Nanobody substitutions against a DUF6457 domain-containing protein

A tryptophan on a helix near the N-terminus marks the binding site on this target, a DUF6457 domain-containing protein from Micrococcales. Around it lie a proline-rich tail and a loop bearing several aspartates. All structures and binding outcomes here were computed, and none came from an assay.

Target sequence: MAKPPVTLQPEWTTTLRPWLERIAAQLEVDGVDLDVDRVHLMTGVVAEGVQRSMAPISAFLVGAAVARGASLEEACAAVEAISAPAETVPSAAP

Starting nanobody (VHH) sequence: QVQLQESGGGLVQAGGSLRLSCAASGTTISGSSVGWYRQAPGKEREFVAAISSSDGTYYADSVKGRFTISRDNAKNTVYLQMNSLKPEDTAVYYCAVAVKSGGERFPETYWGQGTQVTVSS

A model of the two together, with the target as the first chain:
């Protein structure tokens, strides 16, 4: 069953948003404009096209790029471009 | 202040079609995740369809191939085209939008009042 974007899930208001606010406060992260659903889309592409274990690492690298002034959209798109399964390369099943 | 107004519900025979609209005011939806949920009598509210902030579309398995979500940014409106309707699609349909006000780090989710869809056999 397909799941909606996380910001539209019932848990967003009750659990996830408050939890993210606590992390942001704890780490003193201010002034960062984050699109949670966009990042989640990018990490999904990484999980499918590369390996699920690399999804958190890709998010960290995107975060670092954004902190240096990169656009979030451009950073996520760049990761997706190198993470999608190659259209012309056969791959073995896991 | 964010407000969502659903319209387009009604009574339709099985096999028929309806198009639901959700017009937003007090915000723009072009950069927001928006979606539709539904609730039938005696059941929990369930996900139907969504279009994310980056325009990806998501569908519940029960509606895939029959329903299409879309958005018109110029009209600040999201639509749900419902084809091949079945009696089990009978429910109140709710629009939801995840919107970030200026200064906030994370969006808040807003809900419409709902519009009734009734599919007779």
């Amino acid at each position: 069953m397909a799941k909606p974007p996380v910001t539209l899930q019932p848990e967003w208001t009750t659990t996830l948003r408050p939890w993210l606010e606590r992390i942001a406060a704890q780490l003193e992260v201010d002034g960062v404009d984050l699109d949670v659903d966009r990042v989640h889309l990018m990490t999904g592409v990484v999980a499918e096209g590369v390996q699920r274990s690399m999804a958190p690492i890709s998010a960290f690298l995107v975060g670092a790029a954004v902190a240096r002034g990169a656009s979030l959209e451009e950073a996520c798109a760049a990761v997706e471009a190198i993470s999608a399964p190659a259209e012309t390369v056969p791959s073995a099943a896991p | 202040q964010v407000q969502l107004q659903e319209s387009g519900g009604g009574l339709v025979q099985a096999g028929g079609s309806l198009r639901l609209s959700c017009a937003a005011s007090g915000t723009t939806i072009s950069g927001s995740s928006v979606g539709w949920y539904r609730q039938a009598p005696g059941k929990e509210r369930e996900f139907v369809a969504a279009i994310s902030s980056s325009d990806g579309t998501y569908y519940a398995d029960s509606v895939k191939g029959r329903f299409t979500i879309s958005r018109d940014n110029a009209k600040n409106t999201v639509y749900l085209q419902m084809n091949s309707l079945k009696p089990e699609d009978t429910a109140v349909y709710y629009c939801a939008v995840a919107v970030k006000s200026g200064g906030e780090r994370f969006p808040e989710t807003y809900w419409g009042q709902g519009t009734q869809v009734t599919v007779s056999s």

Numbering is sequential along each chain, with no antibody scheme applied. The nanobody's CDR3 lay against target Trp12 and Arg17, while its CDR2 and framework met the tail around target Pro5. Each step altered the running best, initially the starting nanobody, and was compared with it.

Step 1. F106I replaced the CDR3 phenylalanine that packed against target Trp12, Arg17, Leu20, Glu21, Ala24, Leu34 and Val36. The substitution was expected to hurt binding and was dropped. Isoleucine packed only on Trp12, Leu20 and Glu21, and neighbouring CDR3 contacts shifted. The smaller, branched side chain probably covered this largely hydrophobic patch less well than a flat ring.

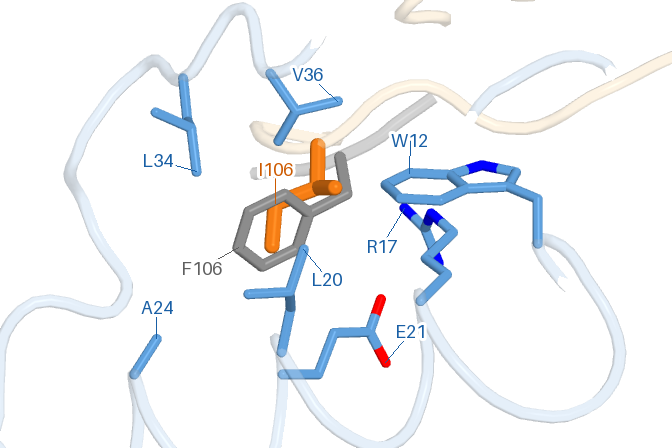
F106I is shown with target Trp12, Arg17, Leu20 and Glu21, with the old side chain gray, the new one orange and target residues blue. Dashes in these pictures mark polar contacts in a single prediction; the description keeps to bonds found in a majority of the models.

Step 2. R105D+P107I changed the CDR3 residues flanking Phe106. Arg105 had formed salt bridges with target Glu21 and Asp30, and Pro107 had packed on target Thr7 and Trp12. The pair was expected to hurt badly and was discarded. The nanobody could no longer be placed reliably, so no contacts could explain the result or divide the blame.

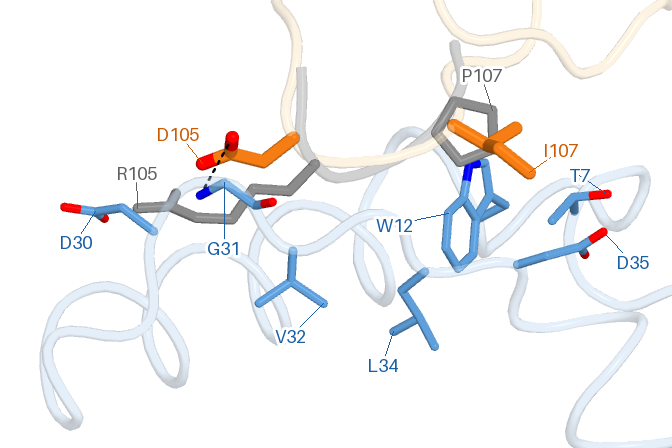
R105D+P107I is shown with target Thr7, Trp12 and Asp30.

Step 3. G56T+E108I altered CDR2 Gly56, which had no lasting target contact, and CDR3 Glu108, which grazed target Arg17. Together they were expected to help, and the design became the running best. Thr56 packed on target Leu41 and Ile108 on Arg17, whose long side chain offers nonpolar surface as well as charge. Either new contact could have supplied the gain.

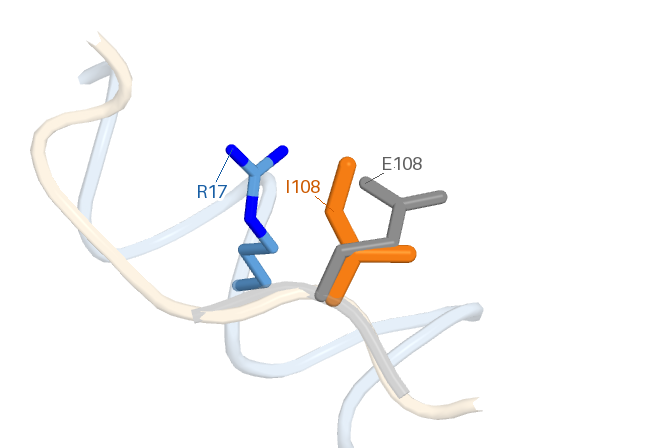
E108I is shown beside target Arg17.

Step 4. S54K+F106W paired a change at CDR2 Ser54, at the fringe of target Arg38, Leu41 and Glu73, with a larger ring at Phe106, on the Trp12 patch. This was expected to hurt and was not kept. Trp106 added packing on target Ala24 and Leu34, but Lys54 only brushed Glu73, and nanobody Ser53 lost its hydrogen bond to target Asp35. That loss may have outweighed the wider coverage, though neither substitution was isolated.

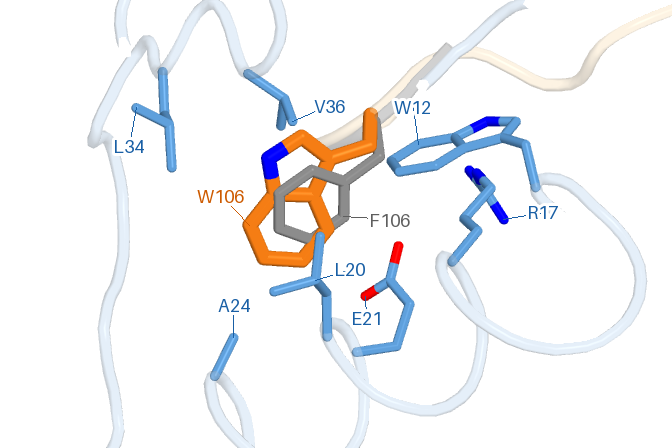
F106W is shown with target Trp12, Leu20, Ala24 and Leu34.

Step 5. S52I replaced a CDR2 serine that scarcely reached target Pro5. It was expected to help and joined the running best. Ile52 packed on target Pro5, Asp37 and Leu41, and framework Phe47 also gained contact with Pro5. A medium-sized hydrophobic side chain apparently filled space between the target's tail and helix that serine had left open.

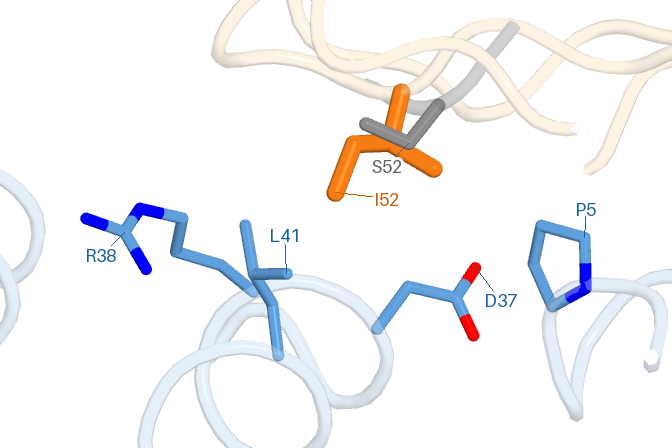
S52I is shown with target Pro5, Asp37 and Leu41.

Step 6. I52Y+S53R enlarged both Ile52, against target Pro5, Asp37 and Leu41, and Ser53, hydrogen-bonded to target Asp35. The combination was expected to hurt severely and was set aside. Tyr52 kept the same partners and Arg53 formed a salt bridge with Asp35, but nanobody Tyr58 came off Pro5. The added bulk may have crowded CDR2.

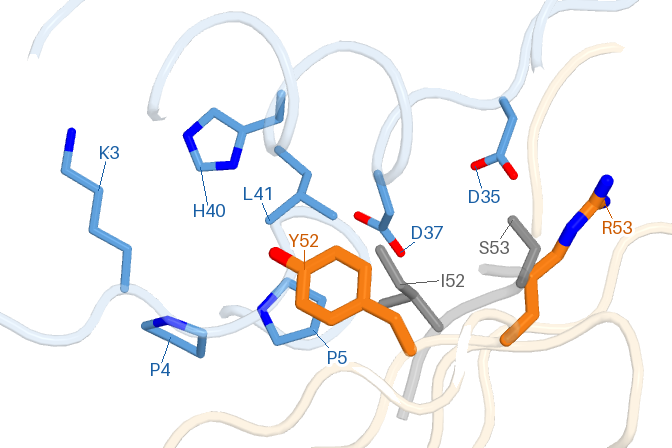
I52Y+S53R is shown with target Pro5, Asp35, Asp37 and Leu41.

Step 7. R105N+P107S again replaced Arg105, bridged to target Glu21 and Asp30, and Pro107, resting on target Thr7 and Trp12. Little difference in binding was expected, and the running best stood. Asn105 hydrogen-bonded to the backbone of target Val29 and Gly31, while Ser107 kept a backbone hydrogen bond to Trp12. Neither the salt bridges nor the proline ring seemed essential.

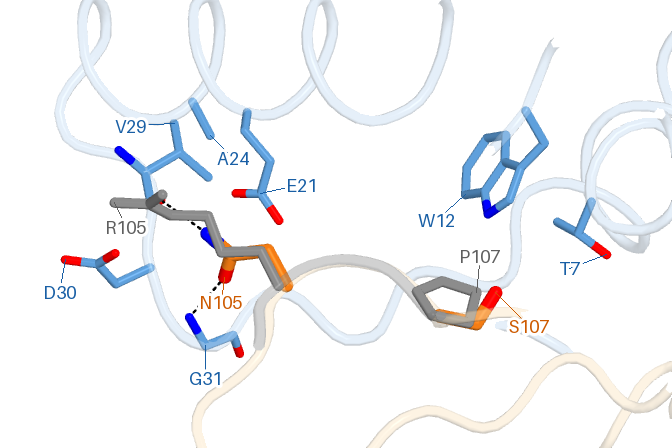
R105N+P107S is shown with target Trp12, Glu21, Val29, Asp30 and Gly31.

Step 8. Y59E+R105D put acids in place of CDR2 Tyr59, which brushed target Ala2, and Arg105, the partner of target Glu21 and Asp30. The pair was expected neither to help nor to hurt, and was left out. Glu59 remained peripheral, while Asp105 lay against Asp30 and hydrogen-bonded to the target's Gly31 backbone. Tolerance of this charge reversal pointed to P107I as the likelier problem in step 2, although the backgrounds differed.

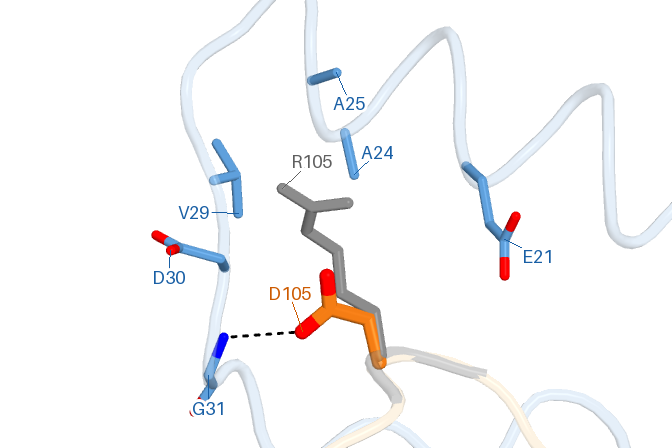
R105D is shown with target Glu21, Asp30 and Gly31.

Step 9. A98K+T109I changed CDR3 Ala98, which packed on target Thr7, and Thr109, which hydrogen-bonded to that residue's backbone. These were expected to hurt greatly and were dropped. Lys98 gained a salt bridge with target Asp35 and Ile109 packed on target Thr7, Leu8 and Trp12, but the hydrogen bond vanished and nanobody Pro107 left Thr7. Small side chains and a hydroxyl may suit this stretch better.

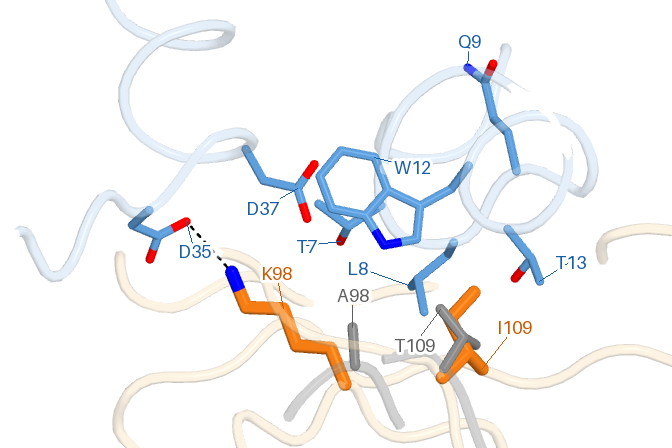
A98K+T109I is shown with target Thr7, Leu8, Trp12 and Asp35.

Step 10. K100R exchanged a CDR3 lysine that lightly touched target Leu34. Binding was expected to stay much the same, so lysine remained. Arg100 made a salt bridge with target Asp33, perhaps too exposed to water to add much.

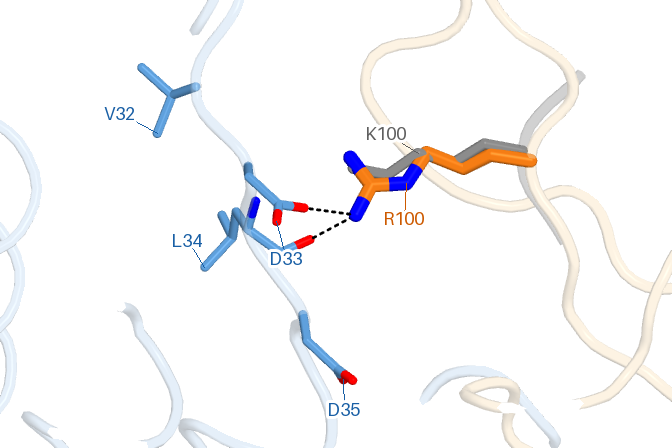
K100R is shown with target Asp33 and Leu34.

Step 11. S33H+R105G replaced CDR1 Ser33, which packed on target Leu8 and hydrogen-bonded to target Asp37, and removed the Arg105 side chain from target Glu21 and Asp30. The pair was expected to hurt badly and went no further. His33 packed on Thr7, Leu8 and Asp37, with its hydrogen bond moved to target Asp35, while Gly105 made almost no contact. Earlier tolerance at 105 cast suspicion on histidine's bulk, though glycine might also have loosened CDR3.

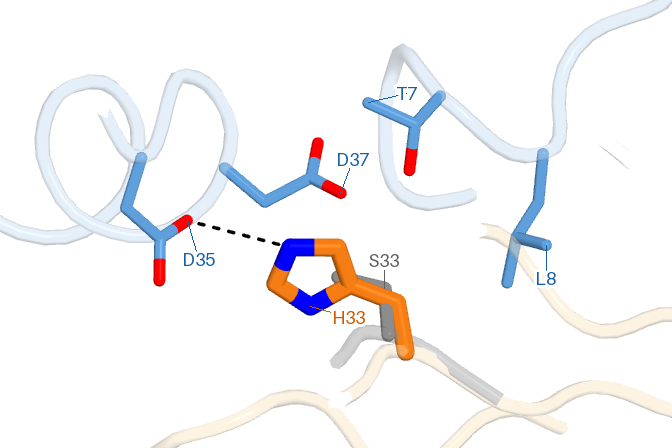
S33H is shown with target Thr7, Leu8, Asp35 and Asp37.

Step 12. V34A+S54N altered CDR1 Val34, which grazed target Leu8, and CDR2 Ser54, loosely beside target Arg38, Leu41 and Glu73. This was expected to help, and both entered the running best. Asn54 packed on Arg38, while Ala34 stayed marginal to the interface. The new contact was a plausible cause, but alanine could have acted indirectly.

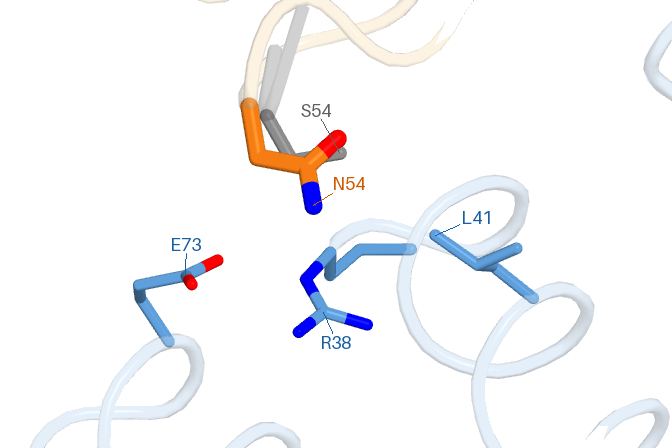
S54N is shown with target Arg38, Leu41 and Glu73.

Step 13. E104W+F106R changed CDR3 Glu104, in slight contact with target Arg17, and Phe106, on the Trp12 patch. Expected to hurt, the pair was not retained. Trp104 packed on target Arg17 and Glu21, but Arg106 lacked the packing on Trp12, Arg17 and Ala24, and nanobody Arg105 lost its bridge to Glu21. A charged side chain probably suited the hydrophobic patch poorly.

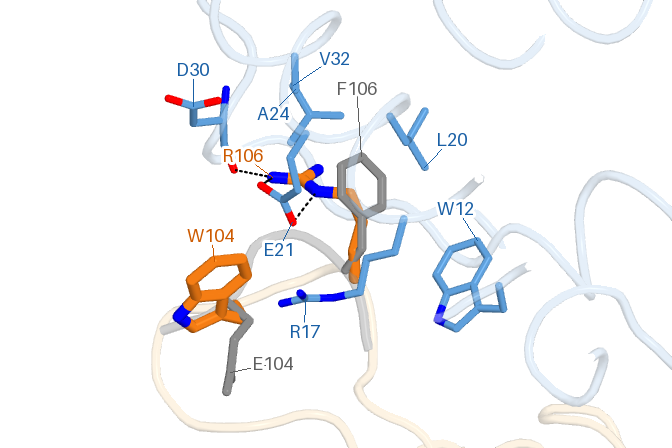
E104W+F106R is shown with target Trp12, Arg17, Glu21 and Ala24.

Step 14. I52T+E104H replaced Ile52, packed on target Pro5, Asp37 and Leu41, and Glu104, at the edge of target Arg17. The substitutions were expected to hurt substantially and were discarded. Thr52 no longer packed on Asp37, and His104 hydrogen-bonded to Arg17. Poorer filling at 52 would agree with step 5, but losing the acid near Arg17 may have contributed.

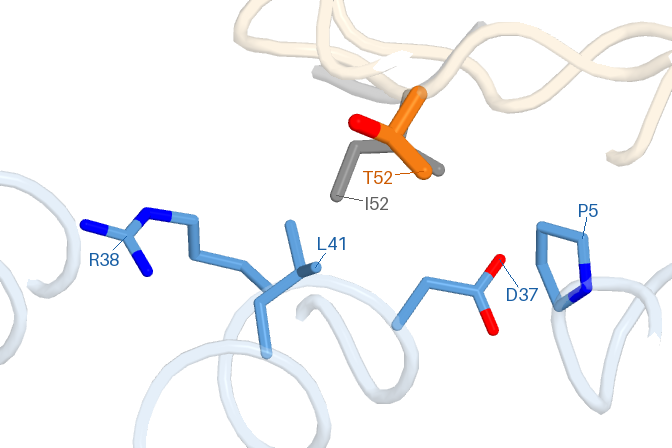
I52T is shown with target Pro5, Asp37 and Leu41.

Step 15. S33H+F106M revisited Ser33, against target Leu8 and Asp37, and Phe106, against target Trp12 and its neighbours. This combination was expected to hurt severely and was dropped. His33 hydrogen-bonded to target Asp35 and Asp37 but left Leu8, while Met106 kept most of the ring's partners. A second large loss involving histidine strengthened the suspicion against it without clearing methionine.

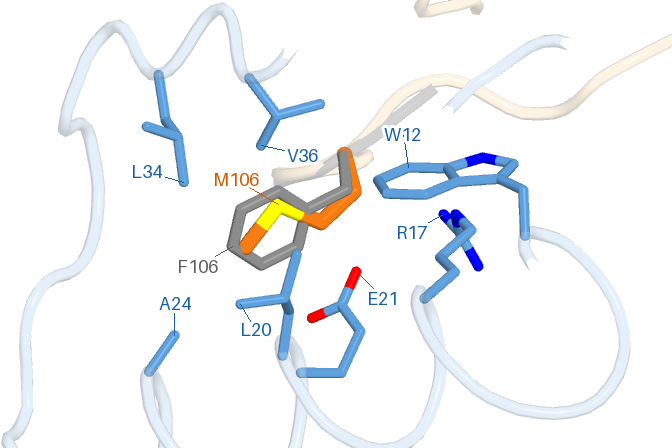
F106M is shown with target Trp12, Arg17, Leu20 and Leu34.

Step 16. S30K+R105L changed CDR1 Ser30, which had no persistent contact, and Arg105, bridged to target Glu21 and Asp30. No real change in binding was expected, and neither was adopted. Lys30 found no steady partner, while Leu105 packed on target Val29, Asp30 and Val32. That loop apparently accepted nonpolar contact as readily as polar.

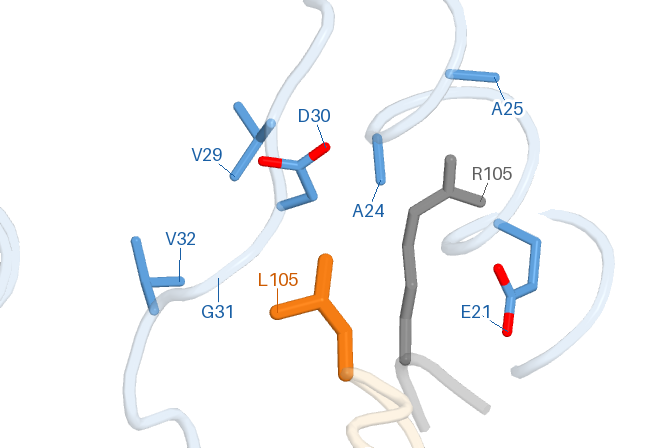
R105L is shown with target Val29, Asp30 and Val32.

Step 17. T28S shortened a CDR1 threonine with no stable target contact. It was expected to make little difference, and threonine stayed. Serine likewise made no lasting contact, probably because the position lay outside the interface.

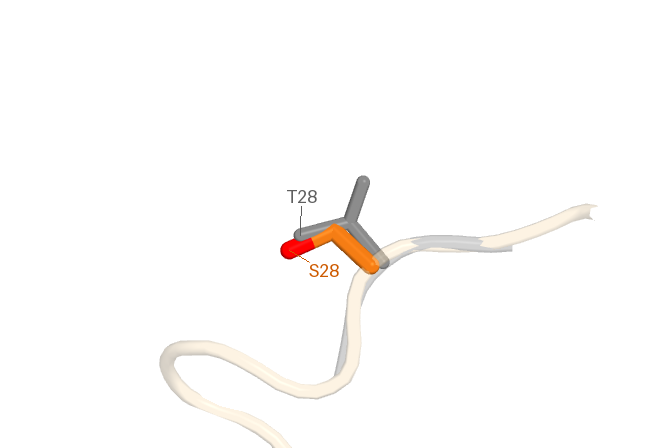
T28S is shown with no target residue close enough to draw.

Step 18. Y58F+R105S removed the hydroxyl from CDR2 Tyr58, which packed on target Pro5, and replaced Arg105 opposite target Glu21 and Asp30. The expected effect was neutral, leaving the running best unchanged. Phe58 still packed on Pro5, suggesting that the ring sufficed, and Ser105 hydrogen-bonded to the target's Gly31 backbone.

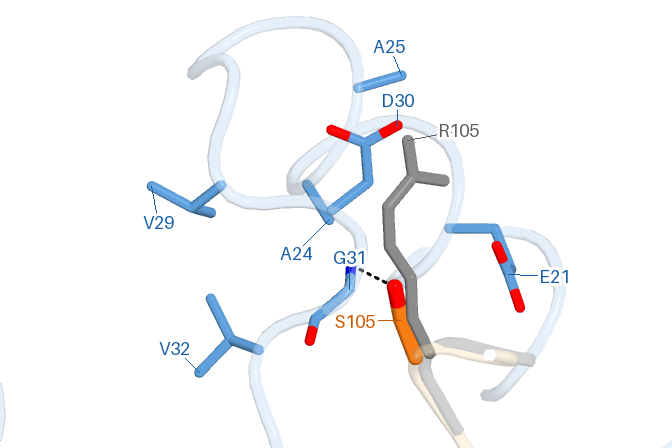
R105S is shown with target Glu21, Asp30 and Gly31.

Step 19. A34G trimmed CDR1 Ala34, which only skimmed target Leu8. Binding was expected to be about the same, and alanine was kept. Glycine was equally distant, so the methyl group seemed to add little.

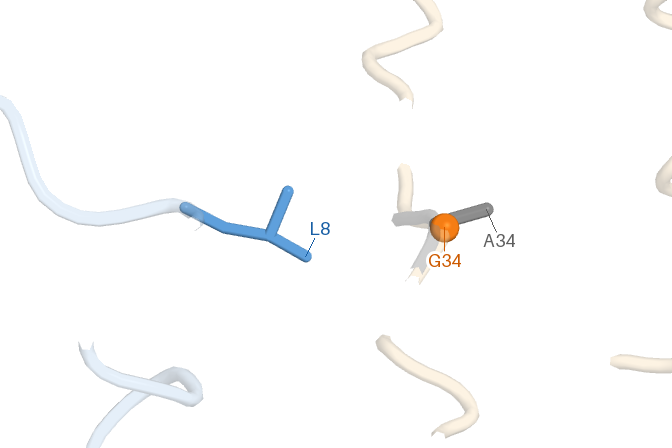
A34G is shown beside target Leu8.

The best design overall came from step 12 and carried V34A+S52I+S54N+G56T+E108I. It was predicted to bind far better than the starting nanobody, with a confidently modelled interface.

Final nanobody sequence: QVQLQESGGGLVQAGGSLRLSCAASGTTISGSSAGWYRQAPGKEREFVAAIISNDTTYYADSVKGRFTISRDNAKNTVYLQMNSLKPEDTAVYYCAVAVKSGGERFPITYWGQGTQVTVSS

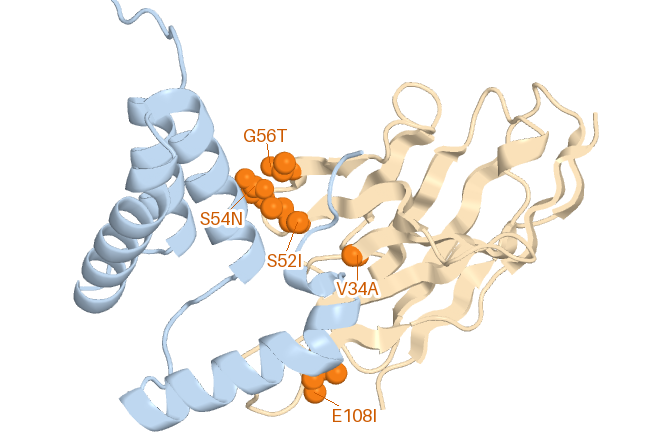
The final complex is shown with the target pale blue, the nanobody pale orange and the side chains that differ from the start as orange spheres.

The predictions favor hydrophobic coverage of two parts of this target. On the patch around target Trp12, Arg17 and Leu20, they favor phenylalanine at nanobody position 106. Between target Pro5, Asp37 and Leu41, they favor isoleucine at 52, the only substitution expected to help when tested alone, with an aromatic ring at 58 also against Pro5. Nanobody Thr56, Asn54 and Ile108 extended the packing onto target Leu41, Arg38 and Arg17, respectively, though each arrived in a pair.

Along target Thr7, Leu8, Asp35 and Asp37, the predictions favor keeping the nanobody's small Ser33, Ser53, Ala98 and Thr109, with their hydroxyl hydrogen bonds intact. Larger residues there, and isoleucine at 107, appeared only in pairs expected to hurt badly, so they are best avoided until tested singly. Adding charge to match the target's aspartates brought no predicted gain, and nanobody position 105 tolerated acidic, polar and aliphatic side chains in place of arginine. Close-fitting side chains were predicted to serve this site better than extra salt bridges.